The starting design is a 67-residue minibinder that finds no well-defined position on its target, 6-phosphogluconolactonase. All structures and binding outcomes here are computed predictions, not measurements.

Target sequence: MCCCWVTLSLRLLQTHLLSRLPIPDSQVITINPQLPVEEAAEDYAKKLRQAFQGDSVPVFDLLILGVGPDGHTCSLFPDHPLLQEREKIVAPISDSPKPPPQRVTLTLPVLNAARTVIFVATGEGKAAVLKRILEDKEENPLPAALVQPHTGKLCWFLDEAAAGLLTVPFEKHSTL

Starting design: QRELPIIILGEDILDNAPPGSRPSLTIDVRISRNSQGNIDLDVDIVIDVDGRVTRLRFRLTFPDENQ

A model of the two together, with the target as the first chain:
């Protein structure tokens, strides 16, 4: 049985994730940190298309995403022009408002093509932004609110602290 | 047979950890075929920030594309 783990942050993947997964390194697709950000995005896009064997937009079976306290996900930030990207599957960003300023991101077409998207958010530092994302109807939605899989499933998994400002009931999983 | 590609963007999950902390993220994904011929993903996520542990455990079920 094979899983392919794909991430936009090589440092996080190497320090926290790879040491705990039973996945051979040859099945892990990561950003090449030795490339300039534009070339790193093109290289990563090429690797994704090869893994999906020529699909135009890669259709991920599962995306596990976080959300920042500003409502960003991946490296798609509020009001950033990359929110309008419709052709690229992977894009460089060099003006990220959070360090590091140079990043590689999946684009909204890829996020919204996925079969299942799961957001995970913990801690009280996320409570205000989650209220905005999940319960407010803003004219200019935050990036995480724009993640609405076209034919896929969308789930949010929160701890009590992150859910502390929500008024809409949601399922509590008792098997934690 | 197609691989089941999964993407994990753990940086955003650990965003907002206290300065000087040493956050830890563990994600375990197990894939199996159930008795109905569908595919089960069992996901177990553990987040540890300086001894504060949050654990999320859930199952997703997908139709087998080859049915």
């Amino acid at each position: 049985m094979c899983c392919c783990w794909v991430t936009l942050s090589l440092r996080l993947l190497q320090t926290h994730l790879l040491s705990r997964l039973p996945i051979p390194d040859s099945q892990v697709i990561t950003i090449n940190p030795q490339l300039p950000v534009e070339e790193a995005a093109e290289d990563y896009a090429k690797k994704l298309r090869q893994a999906f064997q020529g699909d135009s937009v890669p259709v991920f079976d599962l995306l596990i995403l976080g959300v920042g306290p500003d409502g960003h996900t991946c490296s798609l930030f509020p009001d950033h022009p990359l929110l309008q990207e419709r052709e690229k599957i992977v894009a460089p960003i060099s003006d990220s408002p959070k360090p590091p300023p140079q990043r590689v991101t999946l684009t909204l077409p890829v996020l919204n093509a996925a079969r299942t998207v799961i957001f995970v958010a913990t801690g009280e530092g996320k409570a205000a932004v989650l209220k905005r994302i999940l319960e407010d109807k803003e004219e200019n939605p935050l990036p995480a609110a724009l993640v609405q899989p076209h034919t896929g499933k969308l789930c949010w998994f929160l701890d009590e602290a992150a859910a502390g400002l929500l008024t809409v009931p949601f399922e509590k999983h008792s098997t934690l | 047979q197609r691989e089941l590609p999964i993407i994990i963007l753990g940086e955003d999950i650990l965003d907002n950890a206290p300065p000087g902390s040493r956050p830890s993220l563990t994600i375990d994904v197990r894939i199996s075929r159930n008795s109905q011929g569908n595919i089960d993903l069992d996901v177990d996520i553990v987040i540890d920030v300086d001894g504060r542990v949050t654990r999320l455990r859930f199952r997703l079920t997908f139709p087998d594309e080859n049915q």

Each step makes substitutions in the parent, the best design so far, and is compared with it.

## Step 1: Leu9

Is L9N worth synthesizing for tighter binding? Probably yes: predicted binding is far better, and this becomes the parent. The binder settles into place, with Asn9 on its first strand hydrogen-bonded to target Ile64. That bond joins two backbones, so it does not explain the side-chain preference.

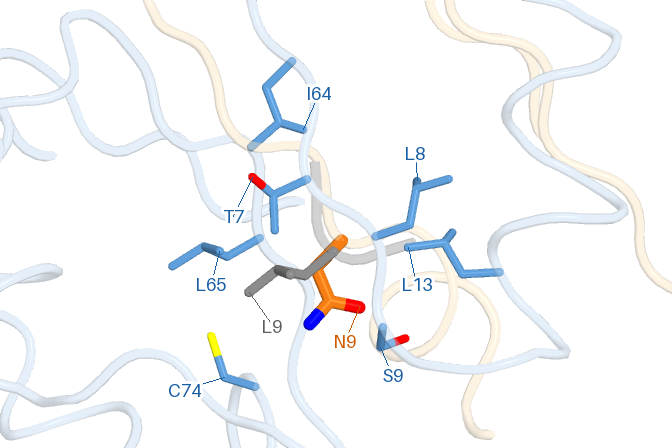
L9N, with the old side chain gray, the new one orange, and target residues including Ile64 and Leu65 blue. These views use one predicted model apiece and draw its polar contacts as dashes; some don't hold up in repeat predictions, and the text doesn't count them.

## Step 2: Asp15

Would D15A make this a poorer binder? Yes, a far poorer one in the prediction, so the parent stays. Binder loop residue Asp15 rests against target Gly68 and forms a salt bridge with Lys98. Alanine only grazes the target, and the missing charge probably matters.

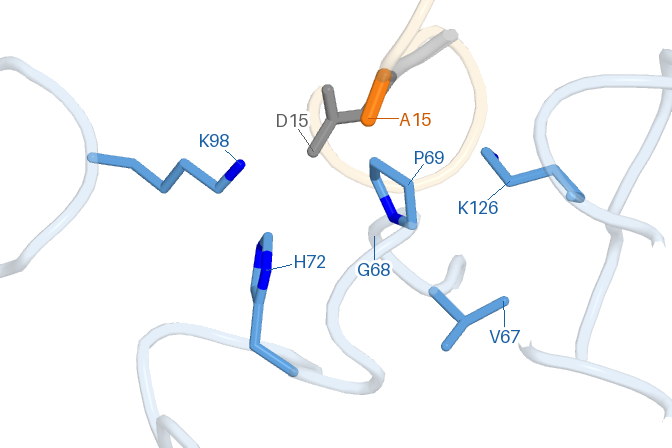
D15A beside target Gly68, Pro69 and Lys98.

## Step 3: Glu11

What is the call on E11R: keep, cut or indifferent? Cut; predicted binding worsens greatly. Glu11, in the binder's helix, only brushes the target, yet arginine leaves no reliable placement. Repulsion from nearby target Arg103 is one possible cause.

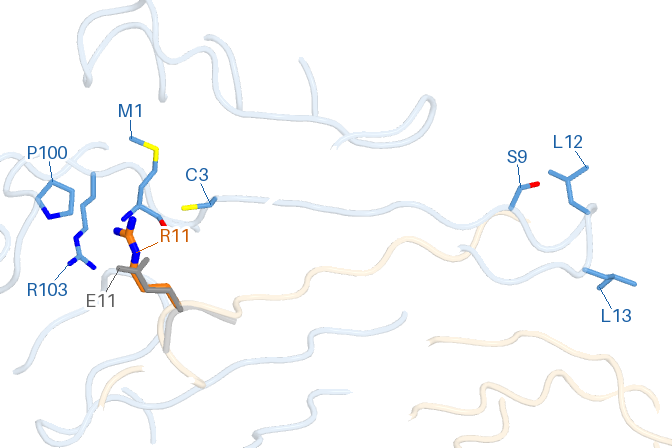
E11R with target Ser9, Leu12 and Arg103.

## Step 4: Gly10 and Asn16

Which way does predicted affinity move with G10V and N16L? Sharply downward, so both are dropped. Binder Val10 gains contact with target Leu8 and Leu17, but Leu16 loses asparagine's packing against target Pro69 and Lys126 and its hydrogen bond to the Thr122 backbone. Either substitution could be responsible.

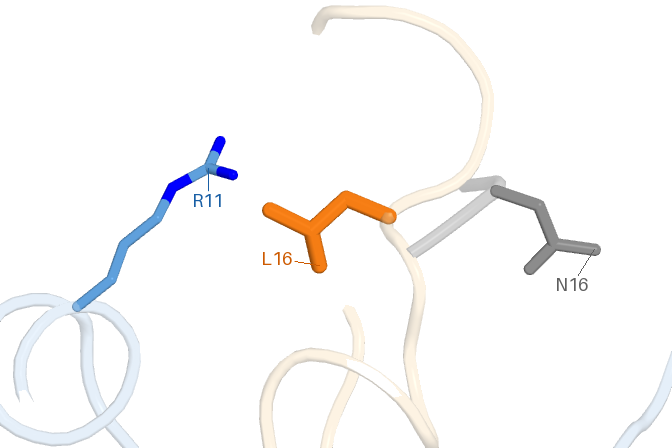
N16L near target Arg11, with the old binder laid onto the new pose.

## Step 5: Asp12 and Arg57

Is a variant with D12T and R57N worth making? No, it is expected to bind far worse. In the binder's helix, Thr12 loses aspartate's hydrogen bonds to target His72 and the Cys74 backbone, and the binder shifts. Asn57 gives up only a glancing contact, so position 12 seems the likelier cause.

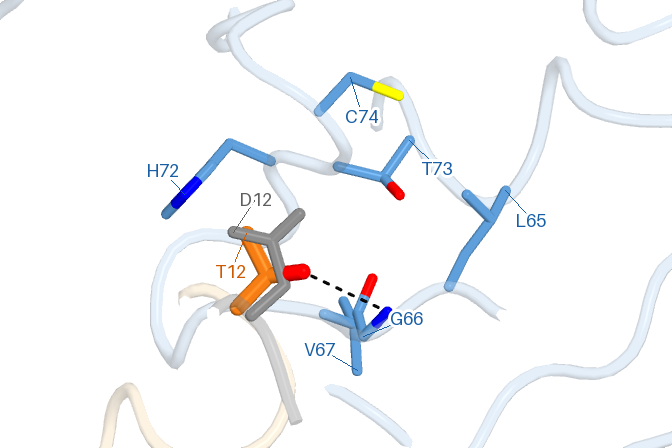
D12T beside target Gly66, His72 and Cys74.

## Step 6: Ile6

Suppose I6Y were present: would binding suffer? Yes, severely in the prediction, and it is discarded. Ile6, on the binder's first strand, lies against target Leu62. With tyrosine the binder has no dependable position, perhaps because the larger ring does not fit.

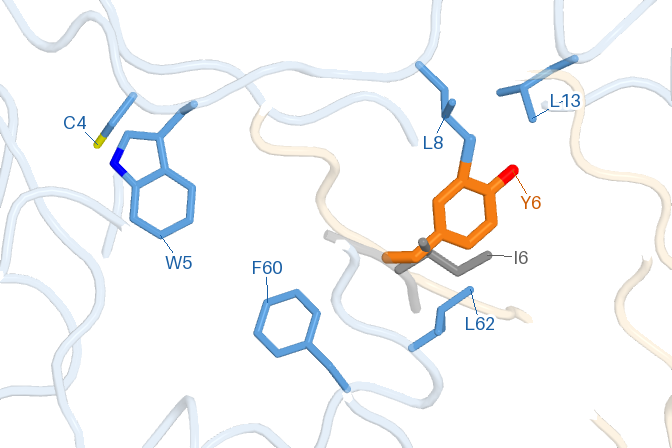
I6Y with target Phe60 and Leu62.

## Step 7: Ile27 and Ile31

Should I27P with I31V be kept or cut? Cut; modelled binding worsens. The binder shifts, and its second strand loses Ile27's contact with target Leu21 and Ile31's faint touch on target Cys2 and Cys3. Proline may disrupt the strand, though it is not tested alone.

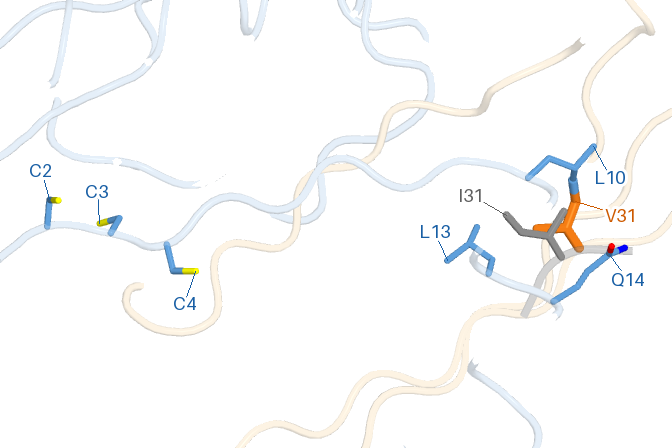
I31V near target Cys2, Cys3 and Cys4.

## Step 8: Asn16 and Phe58

Where do N16D and F58H take predicted affinity? Far down, so neither stays. The binder moves, with Asp16 now against target Gly123 and Gly125. On the fourth strand, His58 keeps phenylalanine's contact with target Phe157 but loses Ile118. A polar ring may suit this hydrophobic patch poorly, but the two effects cannot be separated.

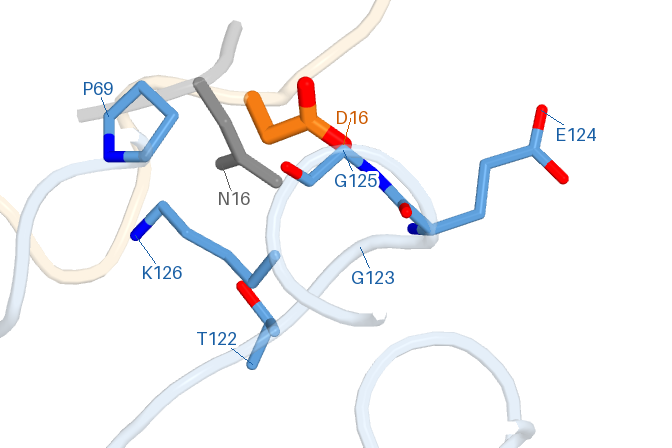
N16D beside target Gly123, Glu124 and Gly125.

## Step 9: Asp12

Does D12Q merit synthesis for tighter binding? No, it is predicted to bind far worse. Binder Asp12 hydrogen-bonds to target His72 and Cys74, whereas glutamine leaves the complex undefined. Together with the threonine variant, this suggests that the target loop prefers a short, negatively charged side chain.

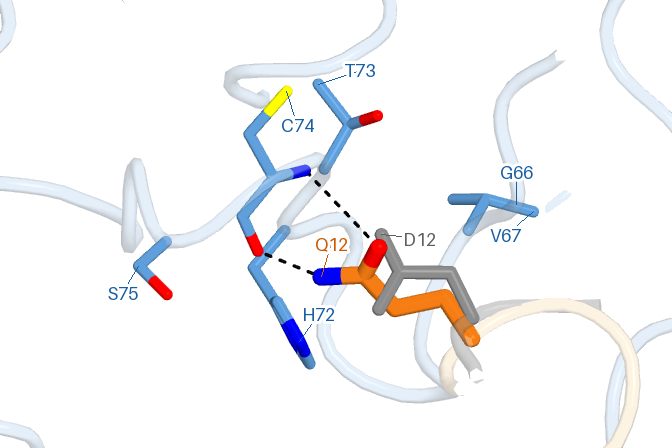
D12Q with target His72, Thr73 and Cys74.

## Step 10: Leu56

Would L56F leave a poorer binder? No, a better one by prediction, and it becomes the parent. On the binder's fourth strand, leucine meets target Val120 and Phe157. Phenylalanine keeps both and also reaches Thr122, Leu158 and His173, probably covering this largely hydrophobic surface more fully.

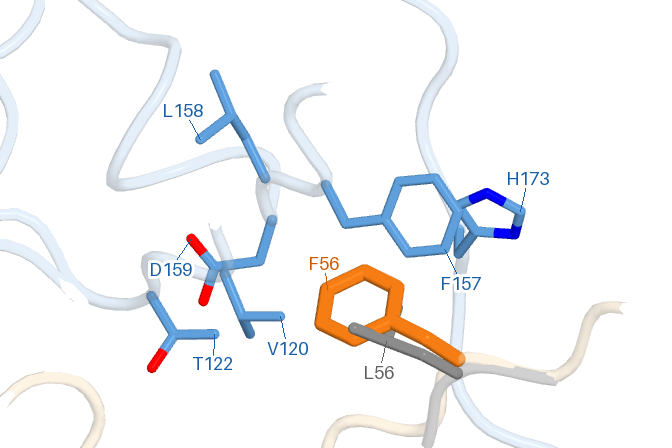
L56F among target Val120, Phe157, Leu158 and His173.

## Step 11: Ile7 and Ile31

Keep or cut I7F with I31P? Keep; predicted binding improves, giving a new parent. Binder Phe7 retains the backbone bonds to target Leu62 and Ile64 and the packing against Phe60, Leu63 and Leu106, while adding Thr7 and Leu65. Binder Pro31 newly meets target Cys2 and Cys4, so either substitution may supply the gain.

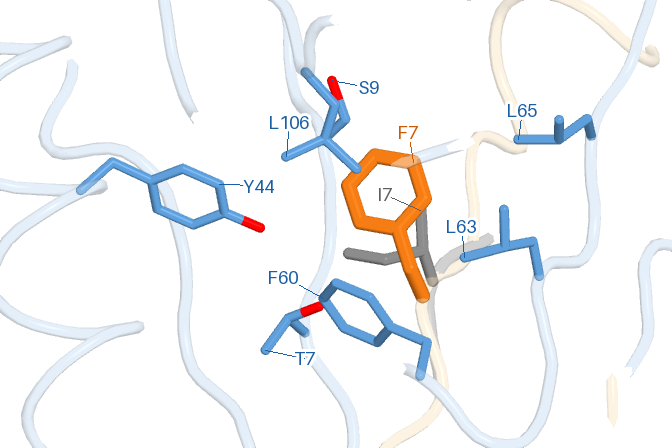
I7F among target Phe60, Leu63, Leu65 and Leu106.

## Step 12: Asn16 and Ile39

Which direction does computed affinity take with N16E and I39L? Downward, so the parent stands. Binder Glu16 still touches target Pro69 but loses asparagine's hydrogen bond to the Gly125 backbone. On the third strand, Leu39 loses contact with target Cys2. Both losses may contribute.

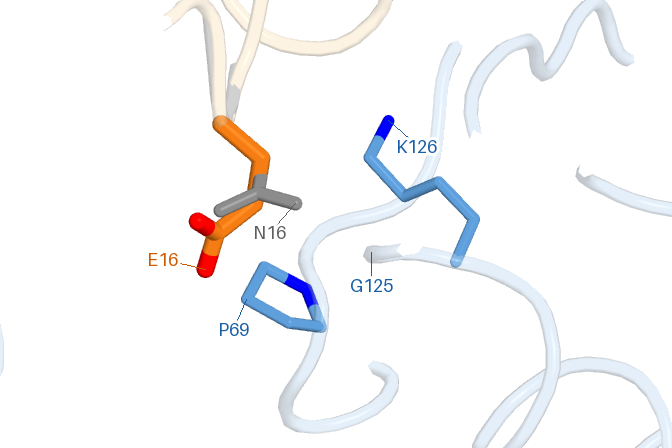
N16E beside target Pro69, Gly125 and Lys126.

## Step 13: Glu11 and Leu25

Is E11D with L25V worth synthesizing? Probably not; predicted binding is about the same, and the parent stays. Binder Asp11 preserves a salt bridge to target Arg11 and adds hydrogen bonds to the nearby backbone, while Val25 loses a backbone bond to target Leu18. The changes may cancel, or may each matter little.

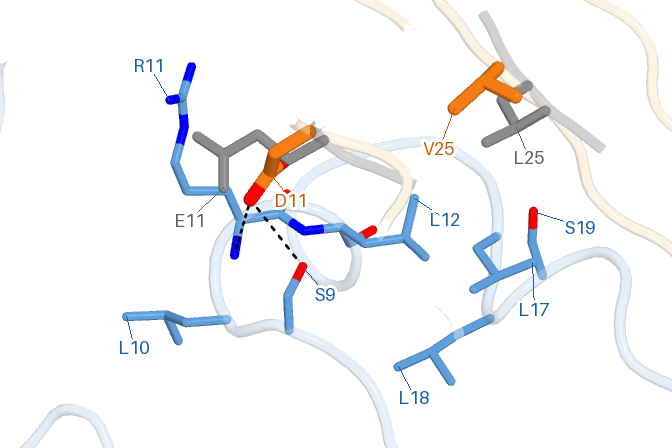
E11D and L25V with target Arg11, Leu12 and Leu18.

## Step 14: Asn16 and Val29

Suppose N16G and V29L were present: would binding weaken? No, it is predicted to improve, and both carry forward. On the binder's second strand, Leu29 reaches target Leu21, where the shorter valine has no lasting contact. Gly16 gives up the bond to target Gly125, but binder Ile13 regains a backbone hydrogen bond to target Lys126. Added packing, a more flexible loop, or both could help.

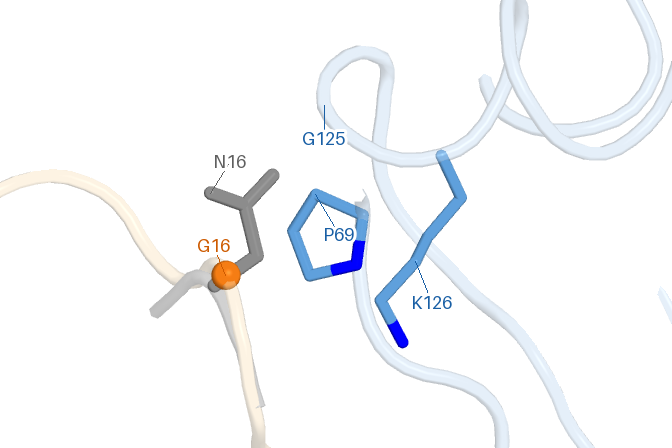
N16G beside target Pro69, Gly125 and Lys126.

## Step 15: Arg57 and Leu60

What is the call on R57A with L60H? Cut; predicted binding worsens. Binder Ala57 loses only a light touch on target His173. His60 keeps target Leu62 and adds Thr116, but the binder shifts and its Ile27 leaves target Ile64. Histidine's polarity may be unwelcome, though the contacts do not settle this.

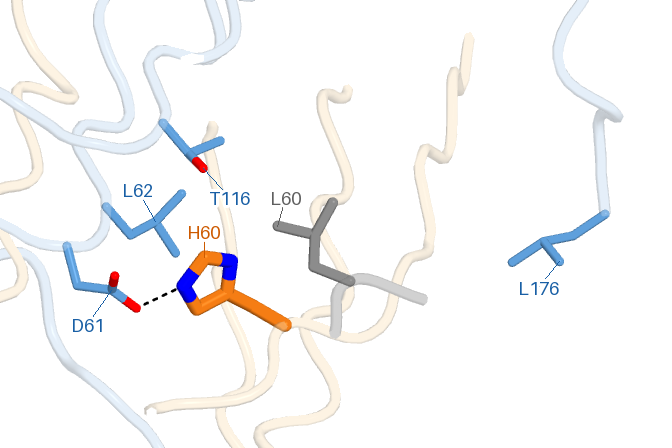
L60H near target Leu62 and Thr116.

## Step 16: Ile8 and Ile39

How does modelled affinity move with I8P and I39R? Steeply downward, so neither is kept. Binder Pro8 loses isoleucine's packing against target Ile64 and may distort the first strand. Binder Arg39 forms a salt bridge with target Asp61, but binder Arg2 loses its own as the pose changes. Neither substitution is isolated.

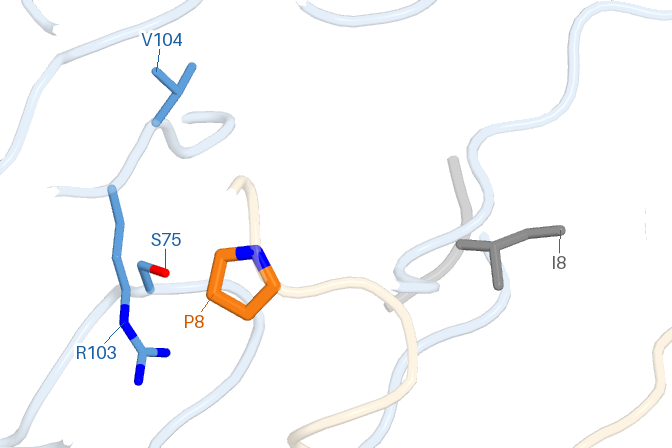
I8P near target Ser75, Arg103 and Val104, with the old binder laid onto the new pose.

## What the target wants

The best design carries I7F, L9N, N16G, V29L, I31P and L56F. It is predicted to bind far better than the start, with a confidently modelled interface.

Final design: QRELPIFINGEDILDGAPPGSRPSLTIDLRPSRNSQGNIDLDVDIVIDVDGRVTRFRFRLTFPDENQ

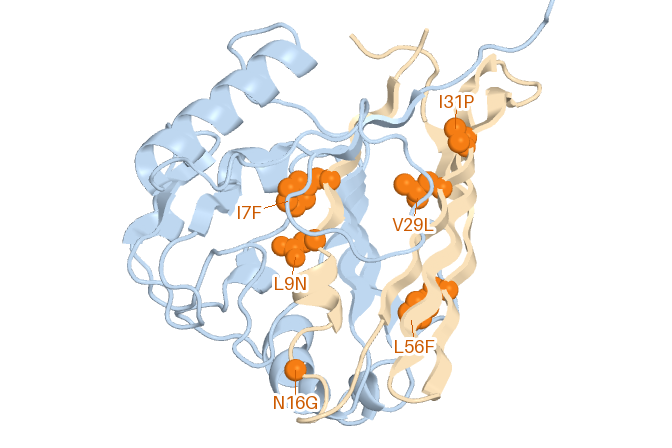
The final complex, with the target pale blue, the binder pale orange, and side chains that differ from the start as orange spheres.

The predictions favor a binder whose first strand pairs with the target backbone from Asp61 to Ile64, carrying hydrophobic Ile6, Phe7 and Ile8, followed by Asn9. They favor aromatic rings at binder positions 56 and 58, over target Ile118, Val120 and Phe157. Aliphatic side chains suit binder positions 27 and 29, against target Leu21, and position 60, against target Leu62.

At the target's loops, the preference is for short acidic side chains: binder Asp12 for target His72 and Cys74, and binder Asp15 for target Lys98.

In the binder, the predictions argue against replacing either aspartate, and against tyrosine at 6 or arginine at 11. With less certainty, because these substitutions come in pairs, they also disfavor proline at 8 or 27, histidine at 58 or 60, and leucine or an acidic residue at 16.